The starting design was an antibody Fv modelled against the death-on-curing protein from Actinomycetes, or possibly one domain of it. Everything said here about structures and binding comes from computed predictions, not from measurement.

Target sequence: MTEYLDRDDVLVAGAAGVGVEFRVADYGLLDAAVARPQATAFGVDAYPDLFTKAAALLQFLVRNHALVDGNKRTAWAAAWTFLYLNGVELDPDVDVDDAENFINSVVTEGDSQLSELAPELRAFSSE

Starting design: VH: QVQLVQSGAEVKKPGASVKVSCKASGYTHTLYQINWVRQATGQGLEWMGGMLVKKGRTGYAQKFQGRVTMTTNTAISTAYMELSSLRSEDTAVYYCVRMLFLPDGFGYYNSEVPWGQGTLVTVSS VL: QSVLTQPPSASGTPGQRVTISCSGSSSNIRLVGLSWYQQLPGTAPKLLIYSGSNRPSGVPDRFSGSKSGTSASLAIGGLQSEDEADYYCAAVESSLNPKIVFGGGTRLTVL

A model of the two together, with the target as the first chain:
Amino acid sequence: MTEYLDRDDVLVAGAAGVGVEFRVADYGLLDAAVARPQATAFGVDAYPDLFTKAAALLQFLVRNHALVDGNKRTAWAAAWTFLYLNGVELDPDVDVDDAENFINSVVTEGDSQLSELAPELRAFSSE
Amino acid sequence: QVQLVQSGAEVKKPGASVKVSCKASGYTHTLYQINWVRQATGQGLEWMGGMLVKKGRTGYAQKFQGRVTMTTNTAISTAYMELSSLRSEDTAVYYCVRMLFLPDGFGYYNSEVPWGQGTLVTVSS
Amino acid sequence: QSVLTQPPSASGTPGQRVTISCSGSSSNIRLVGLSWYQQLPGTAPKLLIYSGSNRPSGVPDRFSGSKSGTSASLAIGGLQSEDEADYYCAAVESSLNPKIVFGGGTRLTVL
Repeated sequence: MTEYLDRDDVLVAGAAGVGVEFRVADYGLLDAAVARPQATAFGVDAYPDLFTKAAALLQFLVRNHALVDGNKRTAWAAAWTFLYLNGVELDPDVDVDDAENFINSVVTEGDSQLSELAPELRAFSSE
Repeated sequence: QVQLVQSGAEVKKPGASVKVSCKASGYTHTLYQINWVRQATGQGLEWMGGMLVKKGRTGYAQKFQGRVTMTTNTAISTAYMELSSLRSEDTAVYYCVRMLFLPDGFGYYNSEVPWGQGTLVTVSS
Repeated sequence: QSVLTQPPSASGTPGQRVTISCSGSSSNIRLVGLSWYQQLPGTAPKLLIYSGSNRPSGVPDRFSGSKSGTSASLAIGGLQSEDEADYYCAAVESSLNPKIVFGGGTRLTVL
């Protein structure tokens, strides 16, 4: 059974990653991000795969500015916290520059599909 | 800030068990981990194991596998560590520690890592 | 032995700078979540440095941390008599089932 983050989970992950300057700009957008992985269409999961769920959460947080600052860092932390809760480990040797380049590409590529982001996110996992 | 208050000192005989409690003064969010660390007199810190509160997921140090059980009662904000088949070398101060480990590859923590006051467990015949 | 190696002791005189090292025993082990703890006699450890180089509120800026690859160090500048304590580094080996590794500890003496 998939373990999902709630609002407080994302707040804890974001505050730890961003630090003392962590502030929410729009709780409505934050709650929308939190709900994204559980979205359904016609009674079935819109995002049935764990990495597609994580990518949906990450993309929403990166693009919709629920936070005053630190949206990218919070998006990364929340996505990997979600994956961690569901038994997926991030590669401990992850390259910071590669992670930053990936996150920046999510910001700038307006037509990015989750079908493309999910495999890229998966590539950071340990094997 | 959050304070961790542990149960009082214990004196046990070899072969017995001990259960130490650790109560948080406030809400402990389910993404926090409760870790247990012990320290024998004049020795260093030894990680025994930890529990992710949200999933009840535990990881125990190999040295304690089969002898240690870590549990929580979230309704009363209390974590427990039970160590069985006690030996004289288990005489130590036992600490609970609340930690947040973000699995983001960069190891960012909450800047607050409260430790309990410690519980002395003495094992003697 | 712990996976993280620290010198068992260090010393300095007031006003000097002392550095305490912490290194992984394997070339493939990263110091994920690298932290430093200060333990004064008879007390619980206290967080001194987190995430390699960050100081919590209330920790003097004469304490600094750094890490590179599998090595890390704690520097204490302007050494004071109250800095006499045991110092431990710690890191995380696996995120799925948490496993924390402590260094063996360094006893700092202020001469």

Binder residues are labelled VH or VL and numbered sequentially along each chain, rather than by an antibody scheme. Residues without a chain label belong to the target.

The Fv sat on a largely helical surface. CDR-H1 lay against the helix bearing Asp8, Asp9 and Val12, while CDR-H3 spread over Ala13, Ala16, Gly17, Trp76, Ala77 and Thr81. In CDR-H2, VH Lys54 formed salt bridges with Glu3 and Asp9, and VH Arg57 hydrogen-bonded to the backbone of Tyr84 and Leu85. CDR-L3 covered Tyr84 and the loop from Gly87 to Glu89, and VL Arg30 paired with Asp93.

Each step was compared with the parent sequence, the best design up to that point.

## Step 1: VH 106

VH p.Phe106Tyr added a hydroxyl to a CDR-H3 ring that rested on Trp76 and Val96. The variant scored about level with the parent sequence and was not kept. The tyrosine held Trp76 and exchanged Val96 for Arg73, Ala99 and Glu100, while VH Leu102 lost Ala16. The gains and losses may have cancelled.

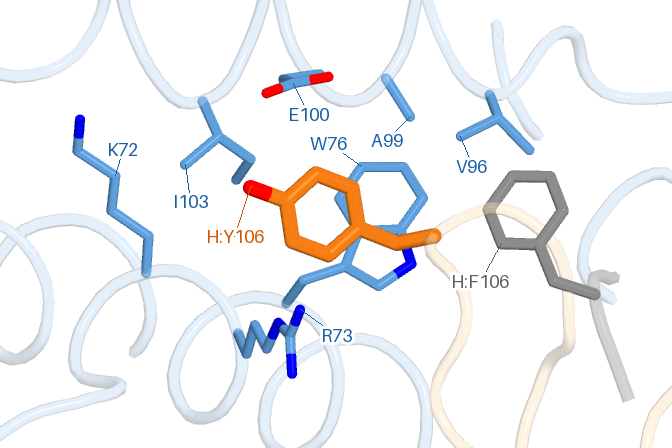
VH p.Phe106Tyr near Arg73, Trp76 and Val96, with the old binder laid onto the new pose, the old side chain gray, the new one orange and target residues blue. In every panel, a dashed line is a polar contact in that particular model; the text counts only contacts that most of the models share.

## Step 2: VH 33 and VL 95

VH p.Gln33Tyr + VL p.Ser95Thr changed residues that both hydrogen-bonded to Tyr84, the serine through its backbone. Predicted binding was essentially unchanged, so the parent sequence stayed. Both bonds survived, and VL Thr95 shifted its packing from Tyr84 to Glu89, to which it also hydrogen-bonded. The new side chains apparently did much the same job as the old.

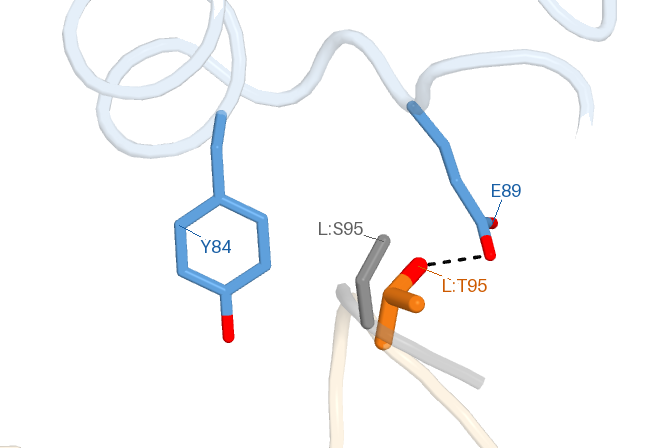
VL p.Ser95Thr with Tyr84 and Glu89.

## Step 3: VH 106 and 108

In VH p.Phe106Tyr + p.Tyr108Arg, the original rings lay on Trp76 and Val96, and on Gly17, respectively. The pair was expected neither to help nor to hurt, and was dropped. The pose shifted, with VH Tyr106 meeting Arg73, Trp76 and Glu100, and VH Arg108 finding no lasting partner. The lost contact with Gly17 was probably worth little.

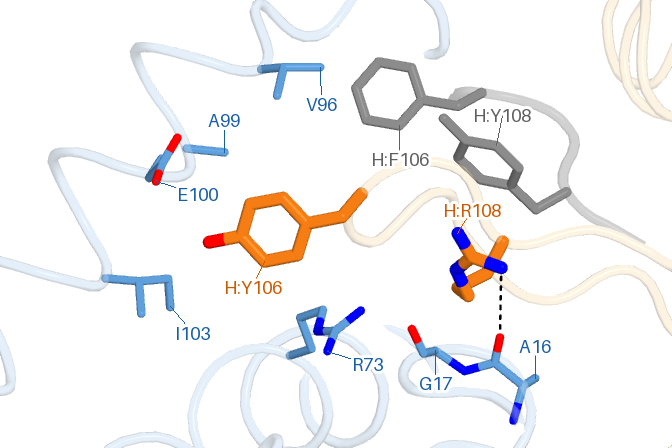
VH p.Phe106Tyr + p.Tyr108Arg near Gly17, Arg73 and Glu100, with the old binder laid onto the new pose.

## Step 4: VH 52 and 103

VH p.Leu52Tyr + p.Pro103Met replaced a CDR-H2 leucine that leaned on Tyr84 and a CDR-H3 proline that covered Thr81 and Tyr84. The result was a poorer predicted binder and was discarded. VH Tyr52 gained a hydrogen bond to Tyr84, but VH Met103 missed Thr81, VH Lys54 lost its salt bridge to Glu3, and VH Lys55 left Leu85. A bulkier ring may have displaced CDR-H2, or removing proline may have loosened CDR-H3.

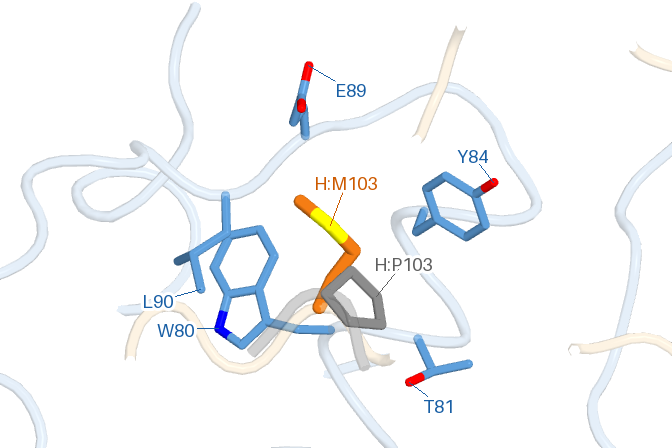
VH p.Pro103Met beside Trp80, Thr81 and Tyr84.

## Step 5: VH 108 and 111

VH p.Tyr108Phe + p.Ser111Gly trimmed the tyrosine on Gly17 and a serine with no stable hold on the target. The variant scored on a par with the parent sequence, which was retained. Neither new residue made a consistent contact, suggesting that both positions were peripheral.

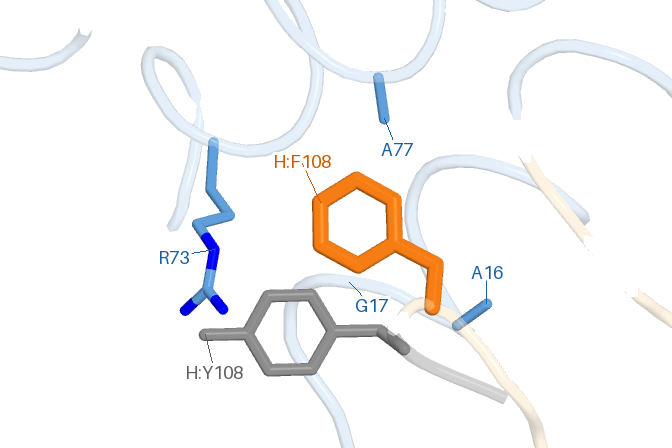
VH p.Tyr108Phe near Ala16, Gly17 and Arg73.

## Step 6: VL 29

VL p.Ile29Ser put a small polar residue in place of a CDR-L1 isoleucine that had no regular contact with the target. It was predicted to improve binding and became the parent sequence. The serine only grazed Asp93; elsewhere, VH Tyr109 reached Ala16 and VL Ser95 lost its backbone bond to Tyr84. These contacts did not explain the gain, which may have come from a change in loop shape.

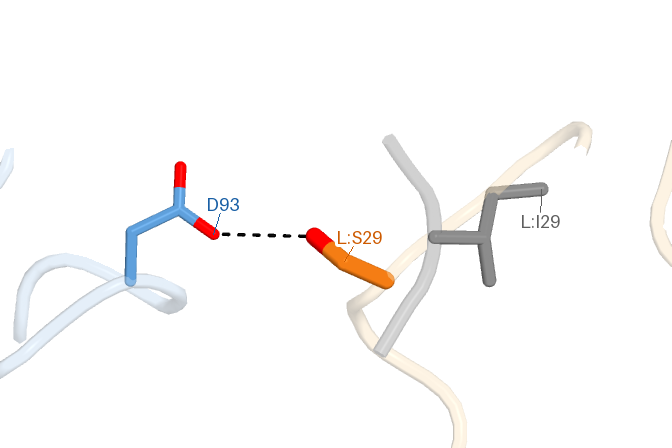
VL p.Ile29Ser and Asp93.

## Step 7: VL 94

VL p.Ser94Asp introduced a negative charge into CDR-L3, where the serine had brushed Glu89. This mutation was expected to hurt binding and was rejected. The aspartate lay close to the carboxylate of Glu89, so repulsion was the likely cause. VH Arg57 also lost its bond to the Tyr84 backbone, although VH Lys55 gained one to the Leu85 backbone.

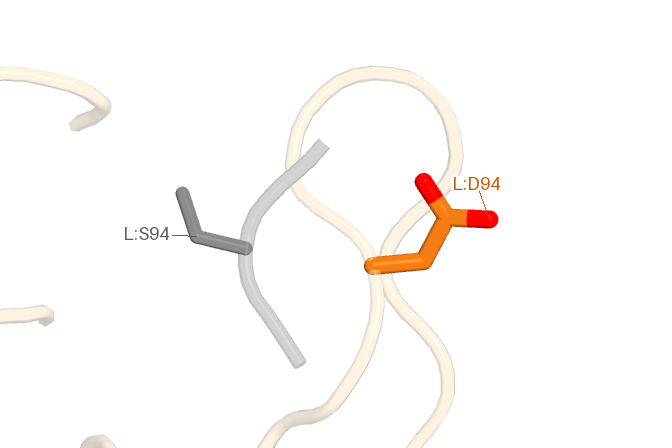
VL p.Ser94Asp, with no target residue near enough to be drawn.

## Step 8: VH 100 and VL 96

VH p.Leu100His + VL p.Leu96Phe exchanged leucines for rings. The first had sat on Val12, and the second on Tyr84, Gly87 and Glu89, with a backbone bond to Tyr84. The variant scored far below the parent sequence and went no further. VH His100 touched Ala16 instead of Val12, while VL Phe96 bonded through its backbone to Tyr84 and Glu89 but packed only on Gly87. The links from VH Lys54 to Glu3 and VH Arg57 to Tyr84 also broke. Flat rings may have fitted these surfaces less snugly than leucine, though either mutation could have been responsible.

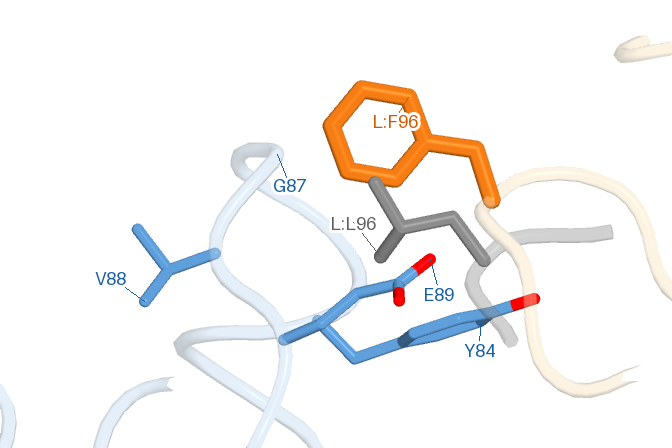
VL p.Leu96Phe with Tyr84, Gly87 and Glu89.

## Step 9: VH 55 and 101

VH p.Lys55Val + p.Phe101Tyr altered a lysine that lay on Glu3 and Leu85, salt-bridging the former, and a phenylalanine that lay on Tyr84. Together they gave a better predicted binder, the next parent sequence. VH Val55 kept both packing partners without the salt bridge, VH Tyr101 stayed on Tyr84, and VH Leu52 now reached Leu85. Closer nonpolar packing around Leu85 was a plausible reason, but neither mutation was tested alone.

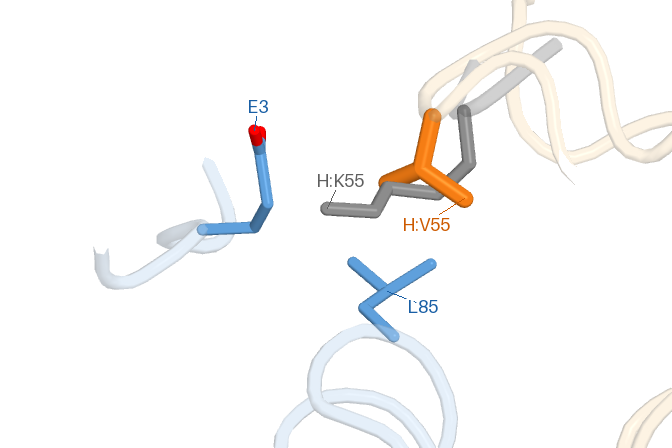
VH p.Lys55Val with Glu3 and Leu85.

## Step 10: VH 104

VH p.Asp104Asn removed the charge from a CDR-H3 residue that touched Ala77 and hydrogen-bonded through its backbone to Trp76. It made no appreciable difference to predicted binding and was not adopted. Asparagine preserved both interactions, presumably because neither required a charge.

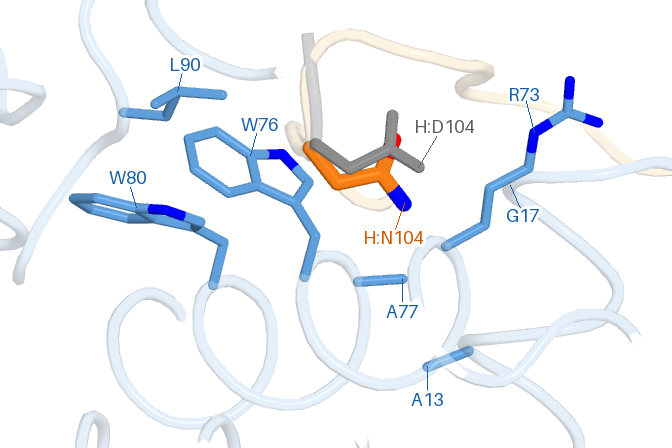
VH p.Asp104Asn among Arg73, Trp76 and Ala77.

## Step 11: VH 106 and 108

VH p.Phe106Ile + p.Tyr108Trp replaced the ring on Arg73, Trp76 and Val96 and enlarged a tyrosine that by then had no settled contact. The variant scored much like the parent sequence, which remained in place. Neither new side chain engaged the target reliably, so the packing of VH Phe106 seemed dispensable.

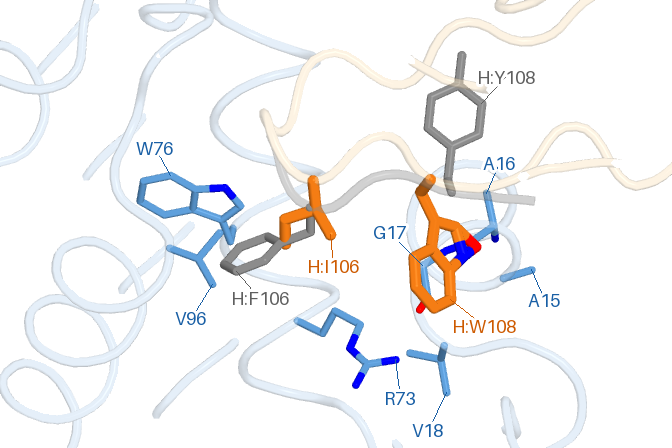
VH p.Phe106Ile + p.Tyr108Trp near Gly17, Arg73, Trp76 and Val96.

## Step 12: VH 55 and 108

VH p.Val55Lys + p.Tyr108Phe restored lysine where valine lay on Glu3 and Leu85, and took the hydroxyl from the unengaged tyrosine. The combination was predicted to weaken binding and was set aside. The lysine touched the same residues without regaining its salt bridge, while VH Leu52 lost Leu85 and VH Lys54 stopped packing on Asp9. VH Phe108 stayed clear of the target and had been tolerated in step 5, making the loss of valine the likelier cause.

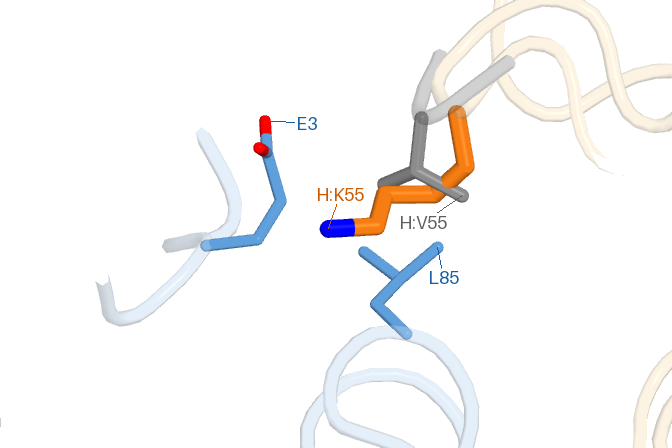
VH p.Val55Lys with Glu3 and Leu85.

## Step 13: VH 33 and VL 95

VH p.Gln33His + VL p.Ser95Gly changed a glutamine now just skimming Tyr84 and a serine whose backbone bonded to Glu89. This variant scored above the parent sequence and replaced it. The histidine remained in marginal contact with Tyr84, whereas the glycine backbone bonded to both Tyr84 and Glu89. Glycine's flexibility may have let CDR-L3 settle against the target, although a contribution from the histidine could not be excluded.

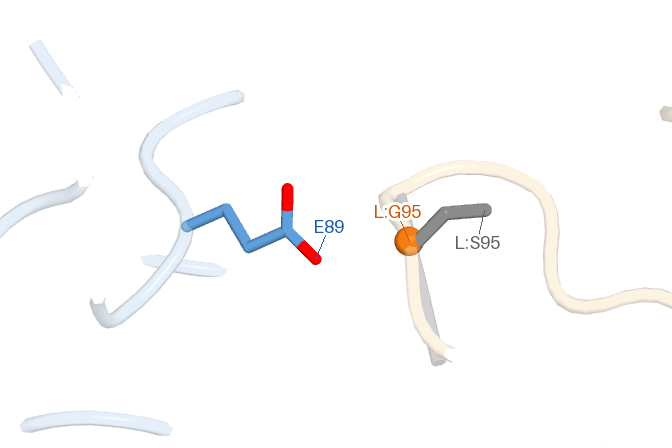
VL p.Ser95Gly and Glu89.

## Step 14: VH 108 and VL 94

VH p.Tyr108Phe + VL p.Ser94Lys involved residues in only glancing contact, the tyrosine with Ala16, Gly17 and Arg73, and the serine with Glu89 and Pro92. Predicted binding held steady, and the pair was not carried forward. VH Phe108 rested on Ala16, VL Lys94 lay on Pro92 and bonded to its backbone, and VL Arg30 paired with Asp93. This acidic edge seemed to accept a positive charge more readily than the aspartate of step 7, without rewarding it.

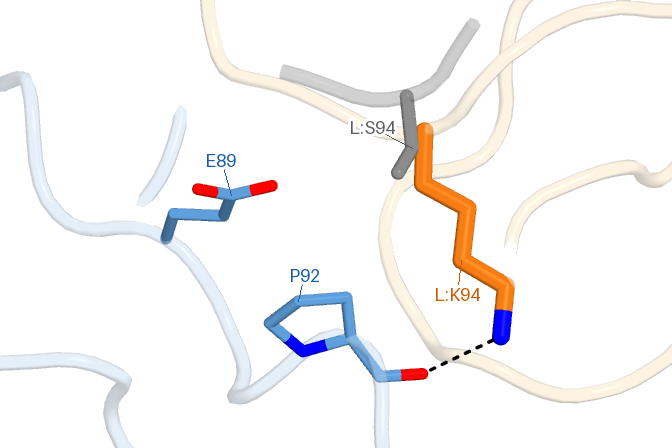
VL p.Ser94Lys with Glu89 and Pro92.

## Step 15: VH 57 and 106

VH p.Arg57Leu + p.Phe106Tyr replaced the arginine bonded to the Tyr84 backbone and the ring on Arg73 and Val96. The mutations were predicted to impair binding, so the parent sequence stood. VH Tyr106 added Trp76 and VH His33 bonded to Tyr84, but VH Leu57 fell out of contact and VL Gly95 lost its bond to Tyr84. Since the tyrosine alone had been neutral in step 1, the arginine probably mattered more: a leucine side chain cannot donate a hydrogen bond.

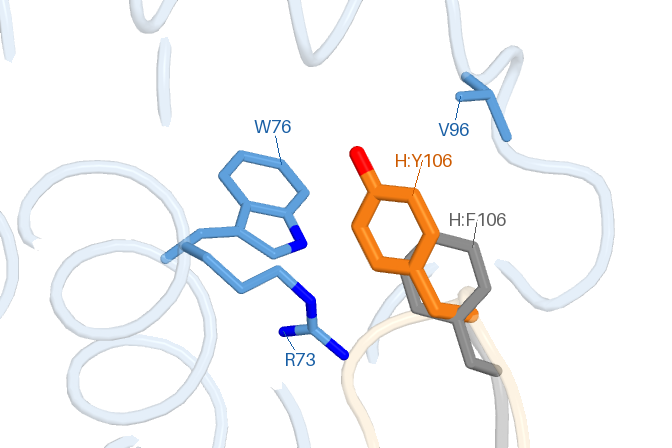
VH p.Phe106Tyr with Arg73, Trp76 and Val96.

## Step 16: VH 29 and 54

VH p.His29Lys + p.Lys54Val changed a histidine at the fringe of Asp6, Asp8 and Asp9, and a lysine that lay on Leu85 and salt-bridged Asp9. The variant was a much poorer predicted binder and was not kept. VH Lys29 met Val12 rather than the aspartates, and VH Val54 scarcely reached Glu3 or Leu85. VH Leu31 also left Asp9, and VH Asp104 lost a salt bridge to Arg73. Losing the charge pair with Asp9 was the likeliest explanation, though the mutations were not separated.

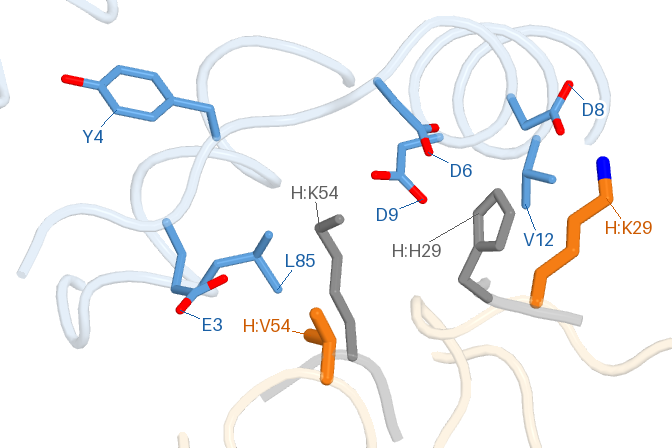
VH p.His29Lys + p.Lys54Val with Glu3, Asp9, Val12 and Leu85.

## The resulting design

The best design came from step 13 and carried VH p.Gln33His + p.Lys55Val + p.Phe101Tyr and VL p.Ile29Ser + p.Ser95Gly. It scored far above the starting design, and its interface was predicted with confidence.

Final design: VH: QVQLVQSGAEVKKPGASVKVSCKASGYTHTLYHINWVRQATGQGLEWMGGMLVKVGRTGYAQKFQGRVTMTTNTAISTAYMELSSLRSEDTAVYYCVRMLYLPDGFGYYNSEVPWGQGTLVTVSS VL: QSVLTQPPSASGTPGQRVTISCSGSSSNSRLVGLSWYQQLPGTAPKLLIYSGSNRPSGVPDRFSGSKSGTSASLAIGGLQSEDEADYYCAAVESGLNPKIVFGGGTRLTVL

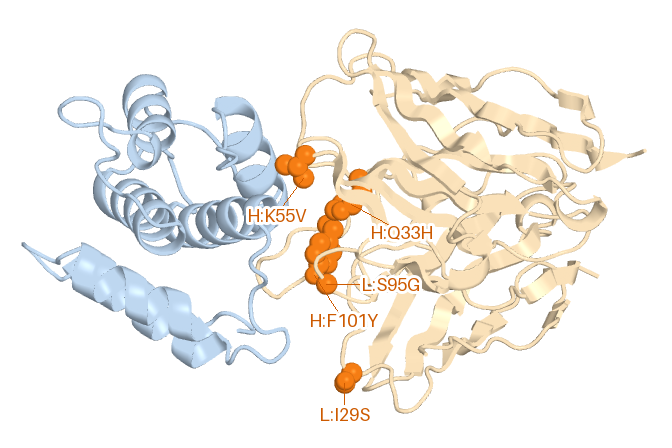
The final complex, with the target pale blue, the binder pale orange and side chains that differ from the start shown as orange spheres.

## What the target wanted

The predictions favored close nonpolar packing around Tyr84 and Leu85, supplied by VH Leu31, Leu52, Val55, Tyr101 and Pro103 and by VL Leu96. VH Leu100 and Leu102 extended this cover to Val12, Ala13 and Ala16. Around that patch, they favored a positive side chain at VH 54 to meet Asp9, a long hydrogen-bond donor at VH 57 for the Tyr84 backbone, and backbone bonds from CDR-L3 to Tyr84 and Glu89. Glycine at VL 95, histidine at VH 33 and serine at VL 29 belonged to the preferred design, though their roles were less certain.

VH 106 and 108 tolerated varied side chains without predicted gain, and VH 104 accepted an amide in place of its acid. The predictions argued against an acid at VL 94, near Glu89. On the evidence of paired mutations, they also discouraged nonpolar replacements at VH 54 or 57, lysine at VH 55, and bulkier residues at VH 52, 100 or 103 or VL 96.